The site on this target, a minor capsid protein from Lactobacillales, asks a binder to do two things at once. Much of its surface is nonpolar: prolines, a valine, an isoleucine and an exposed tyrosine, which reward side chains that can lie flat and cover them. Threaded between these are aspartates, which call for a positive charge or a hydrogen-bonding partner, and a lysine at one edge that calls for the opposite. A side chain that suits one patch may sit poorly on its neighbor. Everything below, structures and outcomes alike, comes from computation; no binding has been measured.

The target chain: MLKVDPKMLVDTIKYSEYQGTDDVYQEAKYAEPIIIDYVRIDRNQVFSRDATQTKVIAEAVIFCFASATDPLPEFKEQSLIIFDGKEYILQRVITNKEPFQNVIFNYELEVL

The binder is an antibody Fv, a heavy and a light variable domain, and it starts as: VH: QVQLVQSGGGLVQPGGSLRVSCAASGFQIEFNVMDWVRQAPGKGFEWVGRSRDLLGDFTTEYAASVRGRFTISRHTSEDLLYLELNTVKTEDTAVYFCARAMKSQLPSPEPKYVIDIWGQGTMVTVSS VL: DIQMTQSPSSVSASVGDRVIITCRASQGIGGYLAWYQQKPGRAPRLLIYDASRLQSGVPSRFSGRGSGTEFTLTINSLQPEDFATYYCQQYDSLPLTFGGGTKVEIK

Backbone model:
Amino acid sequence: MLKVDPKMLVDTIKYSEYQGTDDVYQEAKYAEPIIIDYVRIDRNQVFSRDATQTKVIAEAVIFCFASATDPLPEFKEQSLIIFDGKEYILQRVITNKEPFQNVIFNYELEVL
Amino acid sequence: QVQLVQSGGGLVQPGGSLRVSCAASGFQIEFNVMDWVRQAPGKGFEWVGRSRDLLGDFTTEYAASVRGRFTISRHTSEDLLYLELNTVKTEDTAVYFCARAMKSQLPSPEPKYVIDIWGQGTMVTVSS
Amino acid sequence: DIQMTQSPSSVSASVGDRVIITCRASQGIGGYLAWYQQKPGRAPRLLIYDASRLQSGVPSRFSGRGSGTEFTLTINSLQPEDFATYYCQQYDSLPLTFGGGTKVEIK
Repeated sequence: MLKVDPKMLVDTIKYSEYQGTDDVYQEAKYAEPIIIDYVRIDRNQVFSRDATQTKVIAEAVIFCFASATDPLPEFKEQSLIIFDGKEYILQRVITNKEPFQNVIFNYELEVL
Repeated sequence: QVQLVQSGGGLVQPGGSLRVSCAASGFQIEFNVMDWVRQAPGKGFEWVGRSRDLLGDFTTEYAASVRGRFTISRHTSEDLLYLELNTVKTEDTAVYFCARAMKSQLPSPEPKYVIDIWGQGTMVTVSS
Repeated sequence: DIQMTQSPSSVSASVGDRVIITCRASQGIGGYLAWYQQKPGRAPRLLIYDASRLQSGVPSRFSGRGSGTEFTLTINSLQPEDFATYYCQQYDSLPLTFGGGTKVEIK
């Protein structure tokens, strides 16, 4: 098991899981928020680059670690991530494994 | 694999001392609230104490029945939790369980913690 | 301290039976209640937390309900491996307190 430096994991977020859309108005529905401790919020924007324009693809990346983050739900794209008094939409969940093992090391949550 | 493996324990005379140890694997102990819970032979459970996580500055709380006699400590870099039993009494005879607690997923203005992983238990017998 | 009163203290049942265990708190605890299974000589296993949330790896025949002061654990189709003692436990406040246990025995 790769150990994570405790100094990296000082942030807290709220997570509201996406539960589909309202049949009548096609509005997203969300579960009540839960509080997730021991994450790292990297507030640097992530950009795509193509030949014609630079596009922001994430406002921040949230790092969640299997050995530390509490609780660690099964993150669902389109869910809400809440920090700094603002709601973000979870765009992408990147799963990274431990070296030489098929065991989750962390998730990277790209949010807009 | 997440688990808690306990060691120590045994026979101790009233007024004596001993230490029970708990080794965590599969997670880093500093990120979890940790509890000690005991079960006297043939009886139910009694919470003994809590060591808070890093965000709680590793502060401790104890049941009234053991406060001032028992001490919970951590060796965080080695993922070890200890319970030191001092000035023991015959009523301290029990199986002692190390436990990890996780955050409740219910909305709350203050965090609540539920035990999700138990160690295998360590018998402590206080007898003359 | 919050007293947890559990009933019945024991139940004799057959494989396939529906078993219902009740837990009452001496004051409101919201949904901060867990259910544990313990077999002789073994550590407890978490079944249900937050009153109704099933722990990962626990069979769906286990379910929990309740809020405030009254809670139930239901085993919908008792299996041979379910003969054990069951405990409720509140975590709304310290000290953590447990029910007295319910022994589920083979009939």

Numbers run sequentially along each chain. In the starting model the heavy chain makes all the listed contacts. Its CDR-H1 covers target P6 and L9 with F31 and reaches the K3, V4 and S67 region with Q28. CDR-H2 lies along target D37 and Y38, and CDR-H3 runs past D37, D70 and P71. Heavy D79, in the framework, forms a salt bridge with target K3.

Trial 1 is a single swap in CDR-H2, heavy L55K: probably a better binder, by prediction, and it becomes the parent. L55 lies against target D37 and Y38, and its backbone hydrogen-bonds to Y38. K55 keeps all of that and adds a salt bridge with D37 and a hydrogen bond to T12. The likely reason is charge: lysine can answer the aspartate, and leucine cannot.

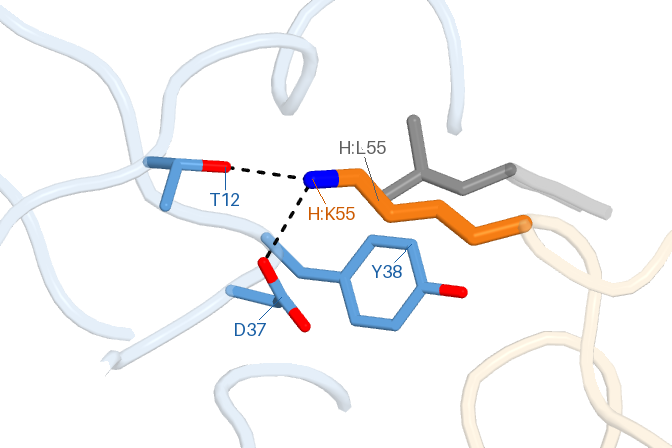
Heavy L55K beside target T12, D37 and Y38, with the old side chain in gray, the new one in orange and the target in blue. The close-ups each come from a single predicted structure, whose polar contacts are dashed; the description keeps to bonds found in a majority of the models.

Trial 2 makes two swaps in CDR-H3, K103L/Q105A. Under K103L/Q105A, the predicted affinity of this binder moves downward, and the parent stays. K103 has a salt bridge with target D37 and a side-chain hydrogen bond to the backbone of I35; L103 loses both, keeping its place against D70 and P71 and its backbone hydrogen bond to D70. Q105 covers I34 and P71, while A105 only grazes I34. Nearby, heavy P107 also leaves E32. Lost charge pairing and lost side-chain bulk may both contribute, and the trial cannot separate them.

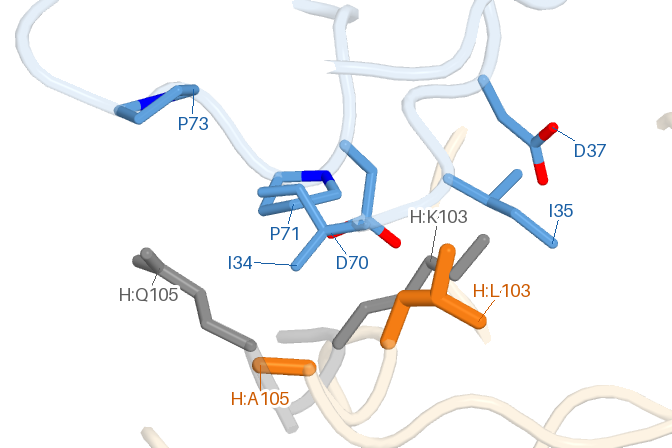
Heavy K103L and Q105A beside target I34, I35, D37, D70, P71 and P73.

Trial 3 is a single swap in CDR-H1, heavy N32K. Owing to N32K, the complex is predicted to strengthen, and the swap is carried forward. N32 has only a marginal contact with target D70, whereas K32 forms a salt bridge with it. Heavy Q105 also comes to rest against P73. As at position 55, a positive charge facing an aspartate is the plausible source of the gain.

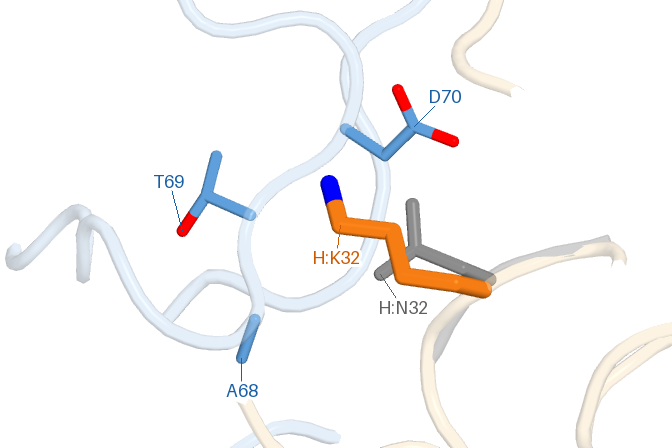
Heavy N32K beside target A68, T69 and D70.

Trial 4 returns to CDR-H3 with heavy Q105Y alone. For the binder in complex with the target, the Q105Y variant is predicted to be an affinity-enhancing change, and it joins the parent. Q105 touches target P71 and P73; Y105 covers both and reaches I34 as well. There is a price, since heavy K103 gives up its hydrogen bond to the backbone of I35 and P107 loses E32. An aromatic ring probably suits this patch of prolines and isoleucine better than an amide does.

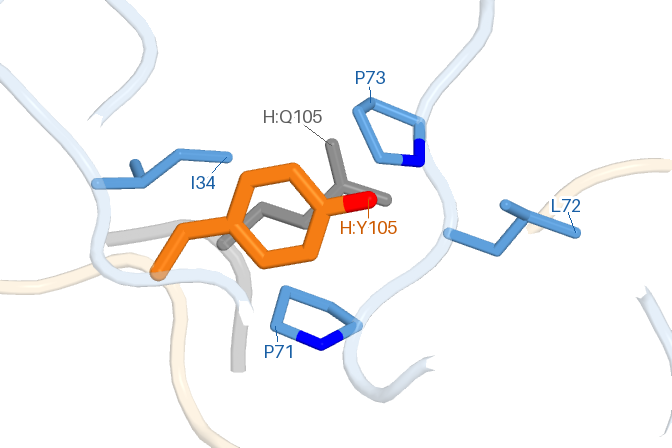
Heavy Q105Y beside target I34, P71, L72 and P73.

Trial 5 pairs a CDR-H1 swap with one in CDR-H3, F27W/Y105P. Once F27W/Y105P is made, the binder is expected to grip the target more loosely than the parent does, so neither swap is kept. F27 sits against target S67; W27 makes only faint contact with S67 and M1. P105 holds on to I34 but loses P71 and P73. Heavy P107 regains E32, while heavy D53 now lies near D70, two negative charges close together. The shrunken contact at 105 is a reasonable suspect, though F27W is not tested by itself.

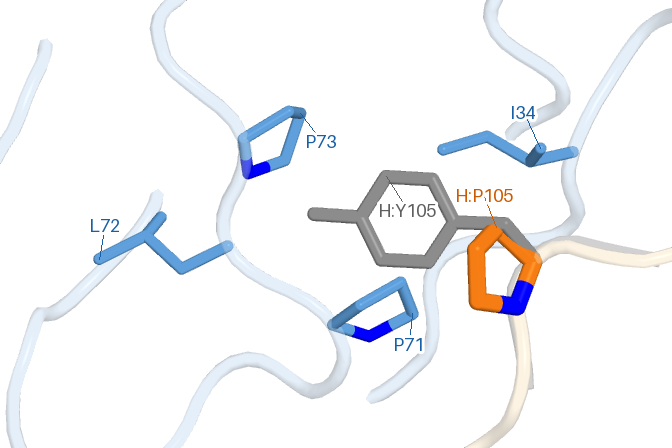
Heavy Y105P beside target I34, P71, L72 and P73.

Trial 6 is a single swap in CDR-H2, heavy L54A: probably a worse binder, by prediction, and the parent is unchanged. L54 rests against the ring of target Y38, and A54 hardly reaches it. With no other swap involved, the likeliest reason is size: alanine is too small to cover the nonpolar surface that leucine covers.

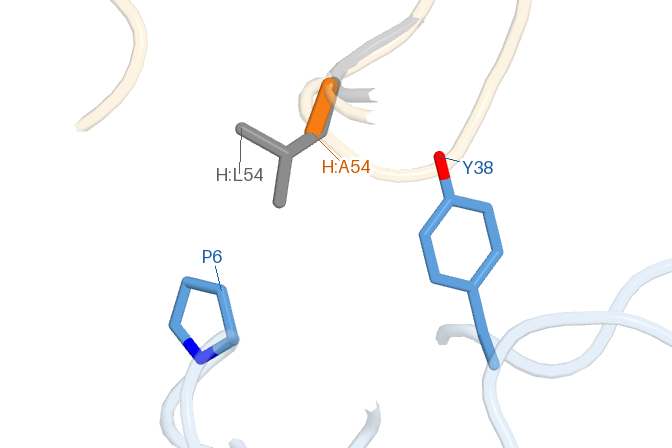
Heavy L54A beside target P6 and Y38.

Trial 7 combines Q28L/L54Y, one swap in CDR-H1 and one in CDR-H2. Under Q28L/L54Y, the modelled affinity of this binder moves downward, and the parent stands. Q28 lies against target K3, V4 and S67, hydrogen-bonds through its side chain to the backbone of V4, and has further hydrogen bonds with S67, one of them backbone to backbone. L28 keeps the backbone pairing and adds M1, but the bond to the V4 backbone goes. Y54 keeps Y38 and gains P6. More nonpolar contact without a better prediction is a puzzle that these contacts do not resolve.

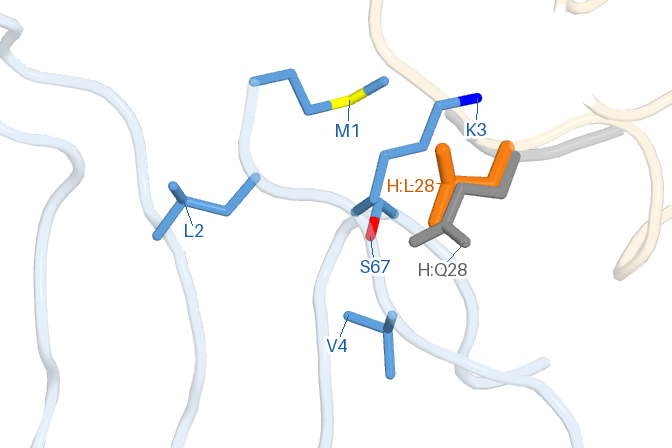
Heavy Q28L beside target M1, L2, K3, V4 and S67.

Trial 8 combines Q28M/Y105E, in CDR-H1 and CDR-H3. Owing to Q28M/Y105E, the complex is predicted to weaken, and the parent stays. M28 keeps target V4 and the backbone pairing with S67, and picks up P6, but loses K3 and the bond to the V4 backbone. E105 still touches P71 and P73 but lets go of I34. Elsewhere, heavy K103 regains the I35 backbone and P107 regains E32, while E30 loses P6 and S77 loses its backbone hydrogen bond to K3. A charged side chain is probably a poor match for the nonpolar patch at 105, but the blame cannot be assigned to one swap.

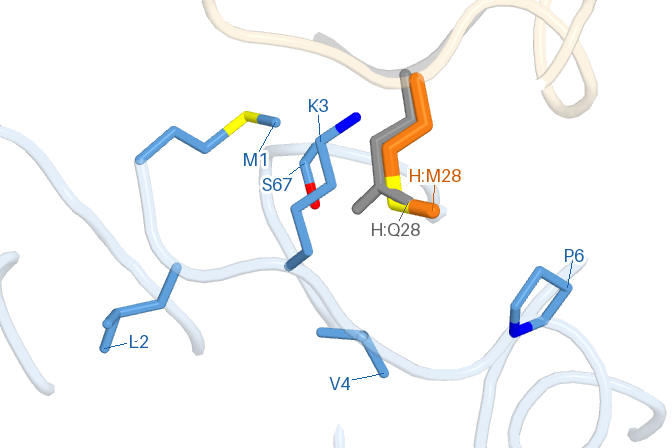
Heavy Q28M beside target M1, L2, K3, V4, P6 and S67.

Trial 9 makes two swaps in CDR-H1, E30W/K32N, the second undoing trial 3. For the binder in complex with the target, the E30W/K32N variant is predicted to be an affinity-reducing change, and the parent is kept. W30 touches target P6, just as E30 does. N32 gives up the salt bridge with D70 and is back to a marginal contact. Heavy Q28 also loses V4, and S77 its bond to K3. The lost charge pairing fits the result of trial 3; what W30 does alone remains unknown.

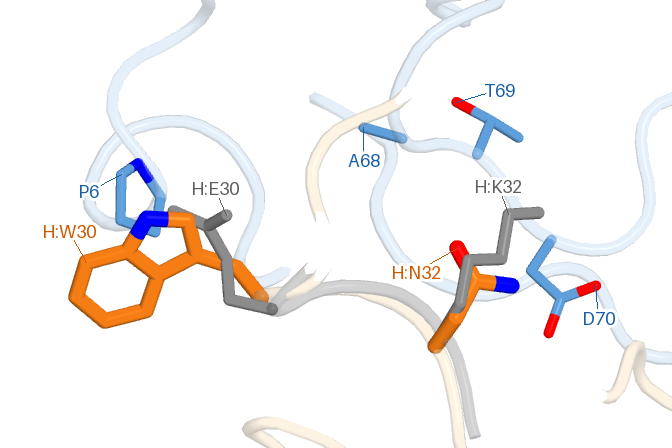
Heavy E30W and K32N beside target P6, A68, T69 and D70.

Trial 10 makes two swaps in CDR-H3, K103Q/D116V. Once K103Q/D116V is made, the binder is expected to grip the target more tightly than the parent does, and both swaps are carried forward. K103 has a salt bridge with target D37 and lies against I35, D70 and P71. Q103 exchanges these for a hydrogen bond to D37, keeping the backbone hydrogen bond to D70. Residue 116 has no steady target contact before or after. Around them, heavy M102 settles against P71, and K32 trades its salt bridge with D70 for a hydrogen bond to the backbone of A68. The contacts do not clearly explain the gain, and the two swaps share it.

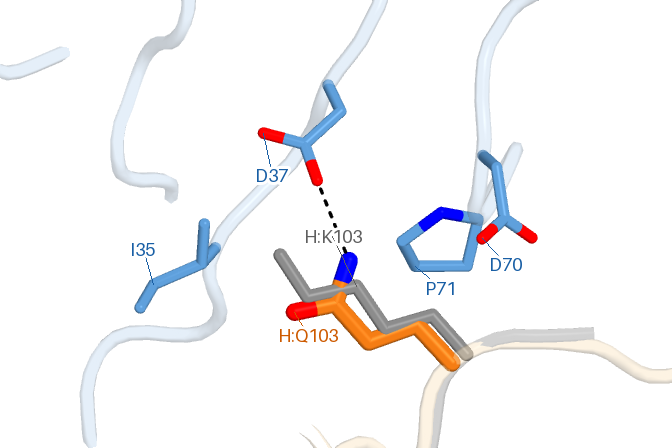
Heavy K103Q beside target I35, D37, D70 and P71.

Trial 11 makes two swaps in CDR-H2, D53T/K55R: probably a much worse binder, by prediction, and the parent stays. T53 keeps the hydrogen bond to target Y38 but no longer lies against it. R55 keeps the salt bridge with D37 and the hydrogen bond to T12, yet loses the backbone hydrogen bond to Y38. Heavy L54 gains P6, and Y105 loses P73. Positive charge at 55 is preserved, so charge alone cannot explain the fall, and its size is more than these modest losses would suggest.

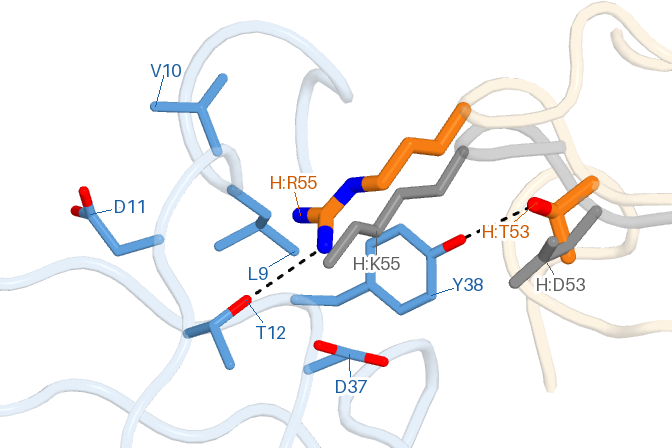
Heavy D53T and K55R beside target L9, V10, D11, T12, D37 and Y38.

Trial 12 pairs Q28M/Y113H, in CDR-H1 and CDR-H3. Under Q28M/Y113H, the predicted affinity of this binder hardly moves, and the parent is retained. M28 stays against target K3 and V4 and keeps the backbone pairing with S67, but loses the side-chain bond to the V4 backbone. Residue 113 only brushes D70, as tyrosine or as histidine. Heavy Q103 gains a hydrogen bond to the D70 backbone, which may offset some of the loss at 28.

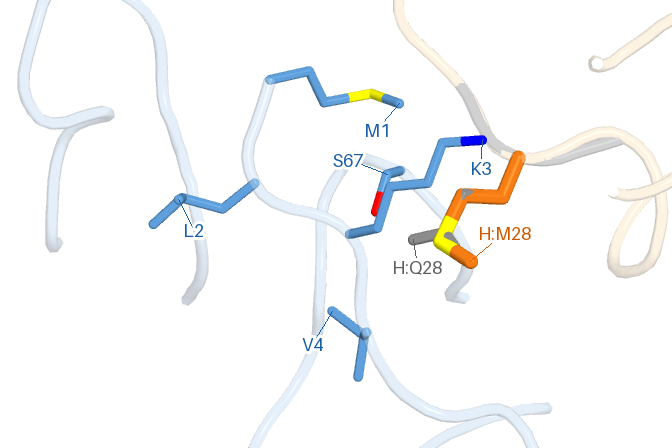
Heavy Q28M beside target M1, L2, K3, V4 and S67.

Trial 13 is a single swap in CDR-H2, heavy D57G. Owing to D57G, the complex is predicted to stay about as it was, and the swap is not carried forward. Neither D57 nor G57 has a steady contact with the target, which is probably why so little changes.

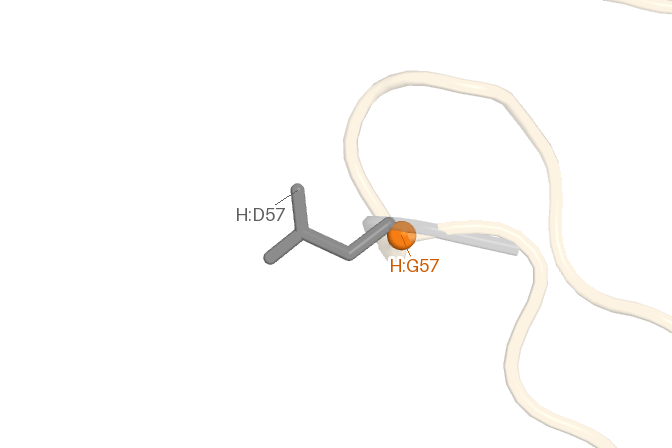
Heavy D57G, with no target residue close enough to be drawn.

Trial 14 pairs K55W/A101G, in CDR-H2 and CDR-H3. For the binder in complex with the target, the K55W/A101G variant is predicted to be an affinity-enhancing change, and both swaps enter the parent. K55 has its salt bridge with target D37 and its hydrogen bond to T12. W55 gives up both, but adds V10 to its contacts with D37 and Y38 and keeps the backbone hydrogen bond to Y38. Heavy L54 gains P6, and Y105 loses P73. Residue 101 touches nothing on the target in either form. Broad aromatic cover of V10 and Y38 probably outweighs the lost charge pairing, though A101G is not tested separately.

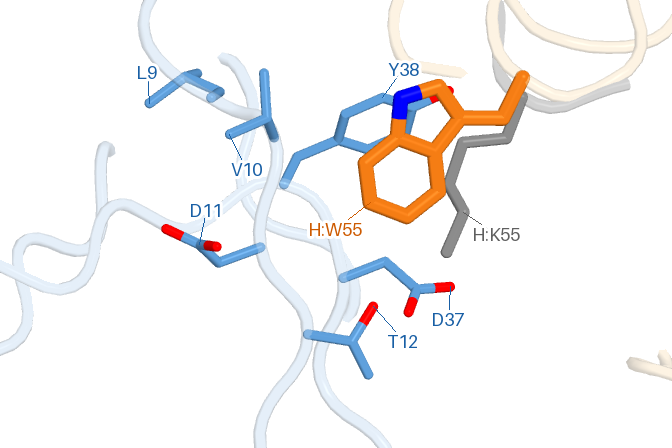
Heavy K55W beside target L9, V10, D11, T12, D37 and Y38.

The parent after trial 14 is the best design overall, predicted to bind far better than the start. It carries heavy N32K, L55W, A101G, K103Q, Q105Y and D116V: VH: QVQLVQSGGGLVQPGGSLRVSCAASGFQIEFKVMDWVRQAPGKGFEWVGRSRDLWGDFTTEYAASVRGRFTISRHTSEDLLYLELNTVKTEDTAVYFCARGMQSYLPSPEPKYVIVIWGQGTMVTVSS VL: DIQMTQSPSSVSASVGDRVIITCRASQGIGGYLAWYQQKPGRAPRLLIYDASRLQSGVPSRFSGRGSGTEFTLTINSLQPEDFATYYCQQYDSLPLTFGGGTKVEIK

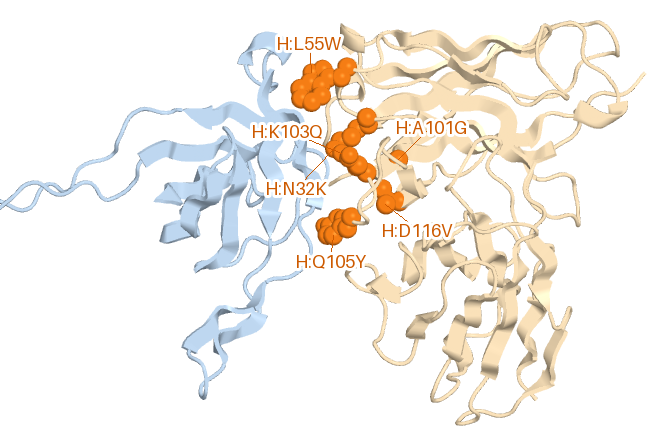
The whole final complex, target in pale blue and binder in pale orange, with side chains that differ from the start shown as orange spheres.

What the predictions favor, then, is a heavy chain that covers the nonpolar surface broadly and meets the aspartates with selected polar groups. Position 55 matters most clearly: lysine is predicted to beat leucine there, and tryptophan, arriving with A101G, to beat lysine. Arginine appears only beside D53T, in the steepest predicted fall, so that pair is best avoided and D53 kept. At 54, leucine is favored over alanine, and tyrosine has no support from its one paired trial. At 105, tyrosine is the choice for I34 and P71; alanine, proline and glutamate each appear only in pairs predicted to be worse. At 32, lysine is favored for reaching D70 or the backbone beside it. At 103, glutamine does well alongside D116V, while leucine, which cannot hydrogen-bond to D37 through its side chain, appears in a weaker pair. Q28 is a sensible residue to keep, but not a proven need, since methionine there is roughly neutral in one pairing. Positions without target contact, such as 57, offer little predicted leverage.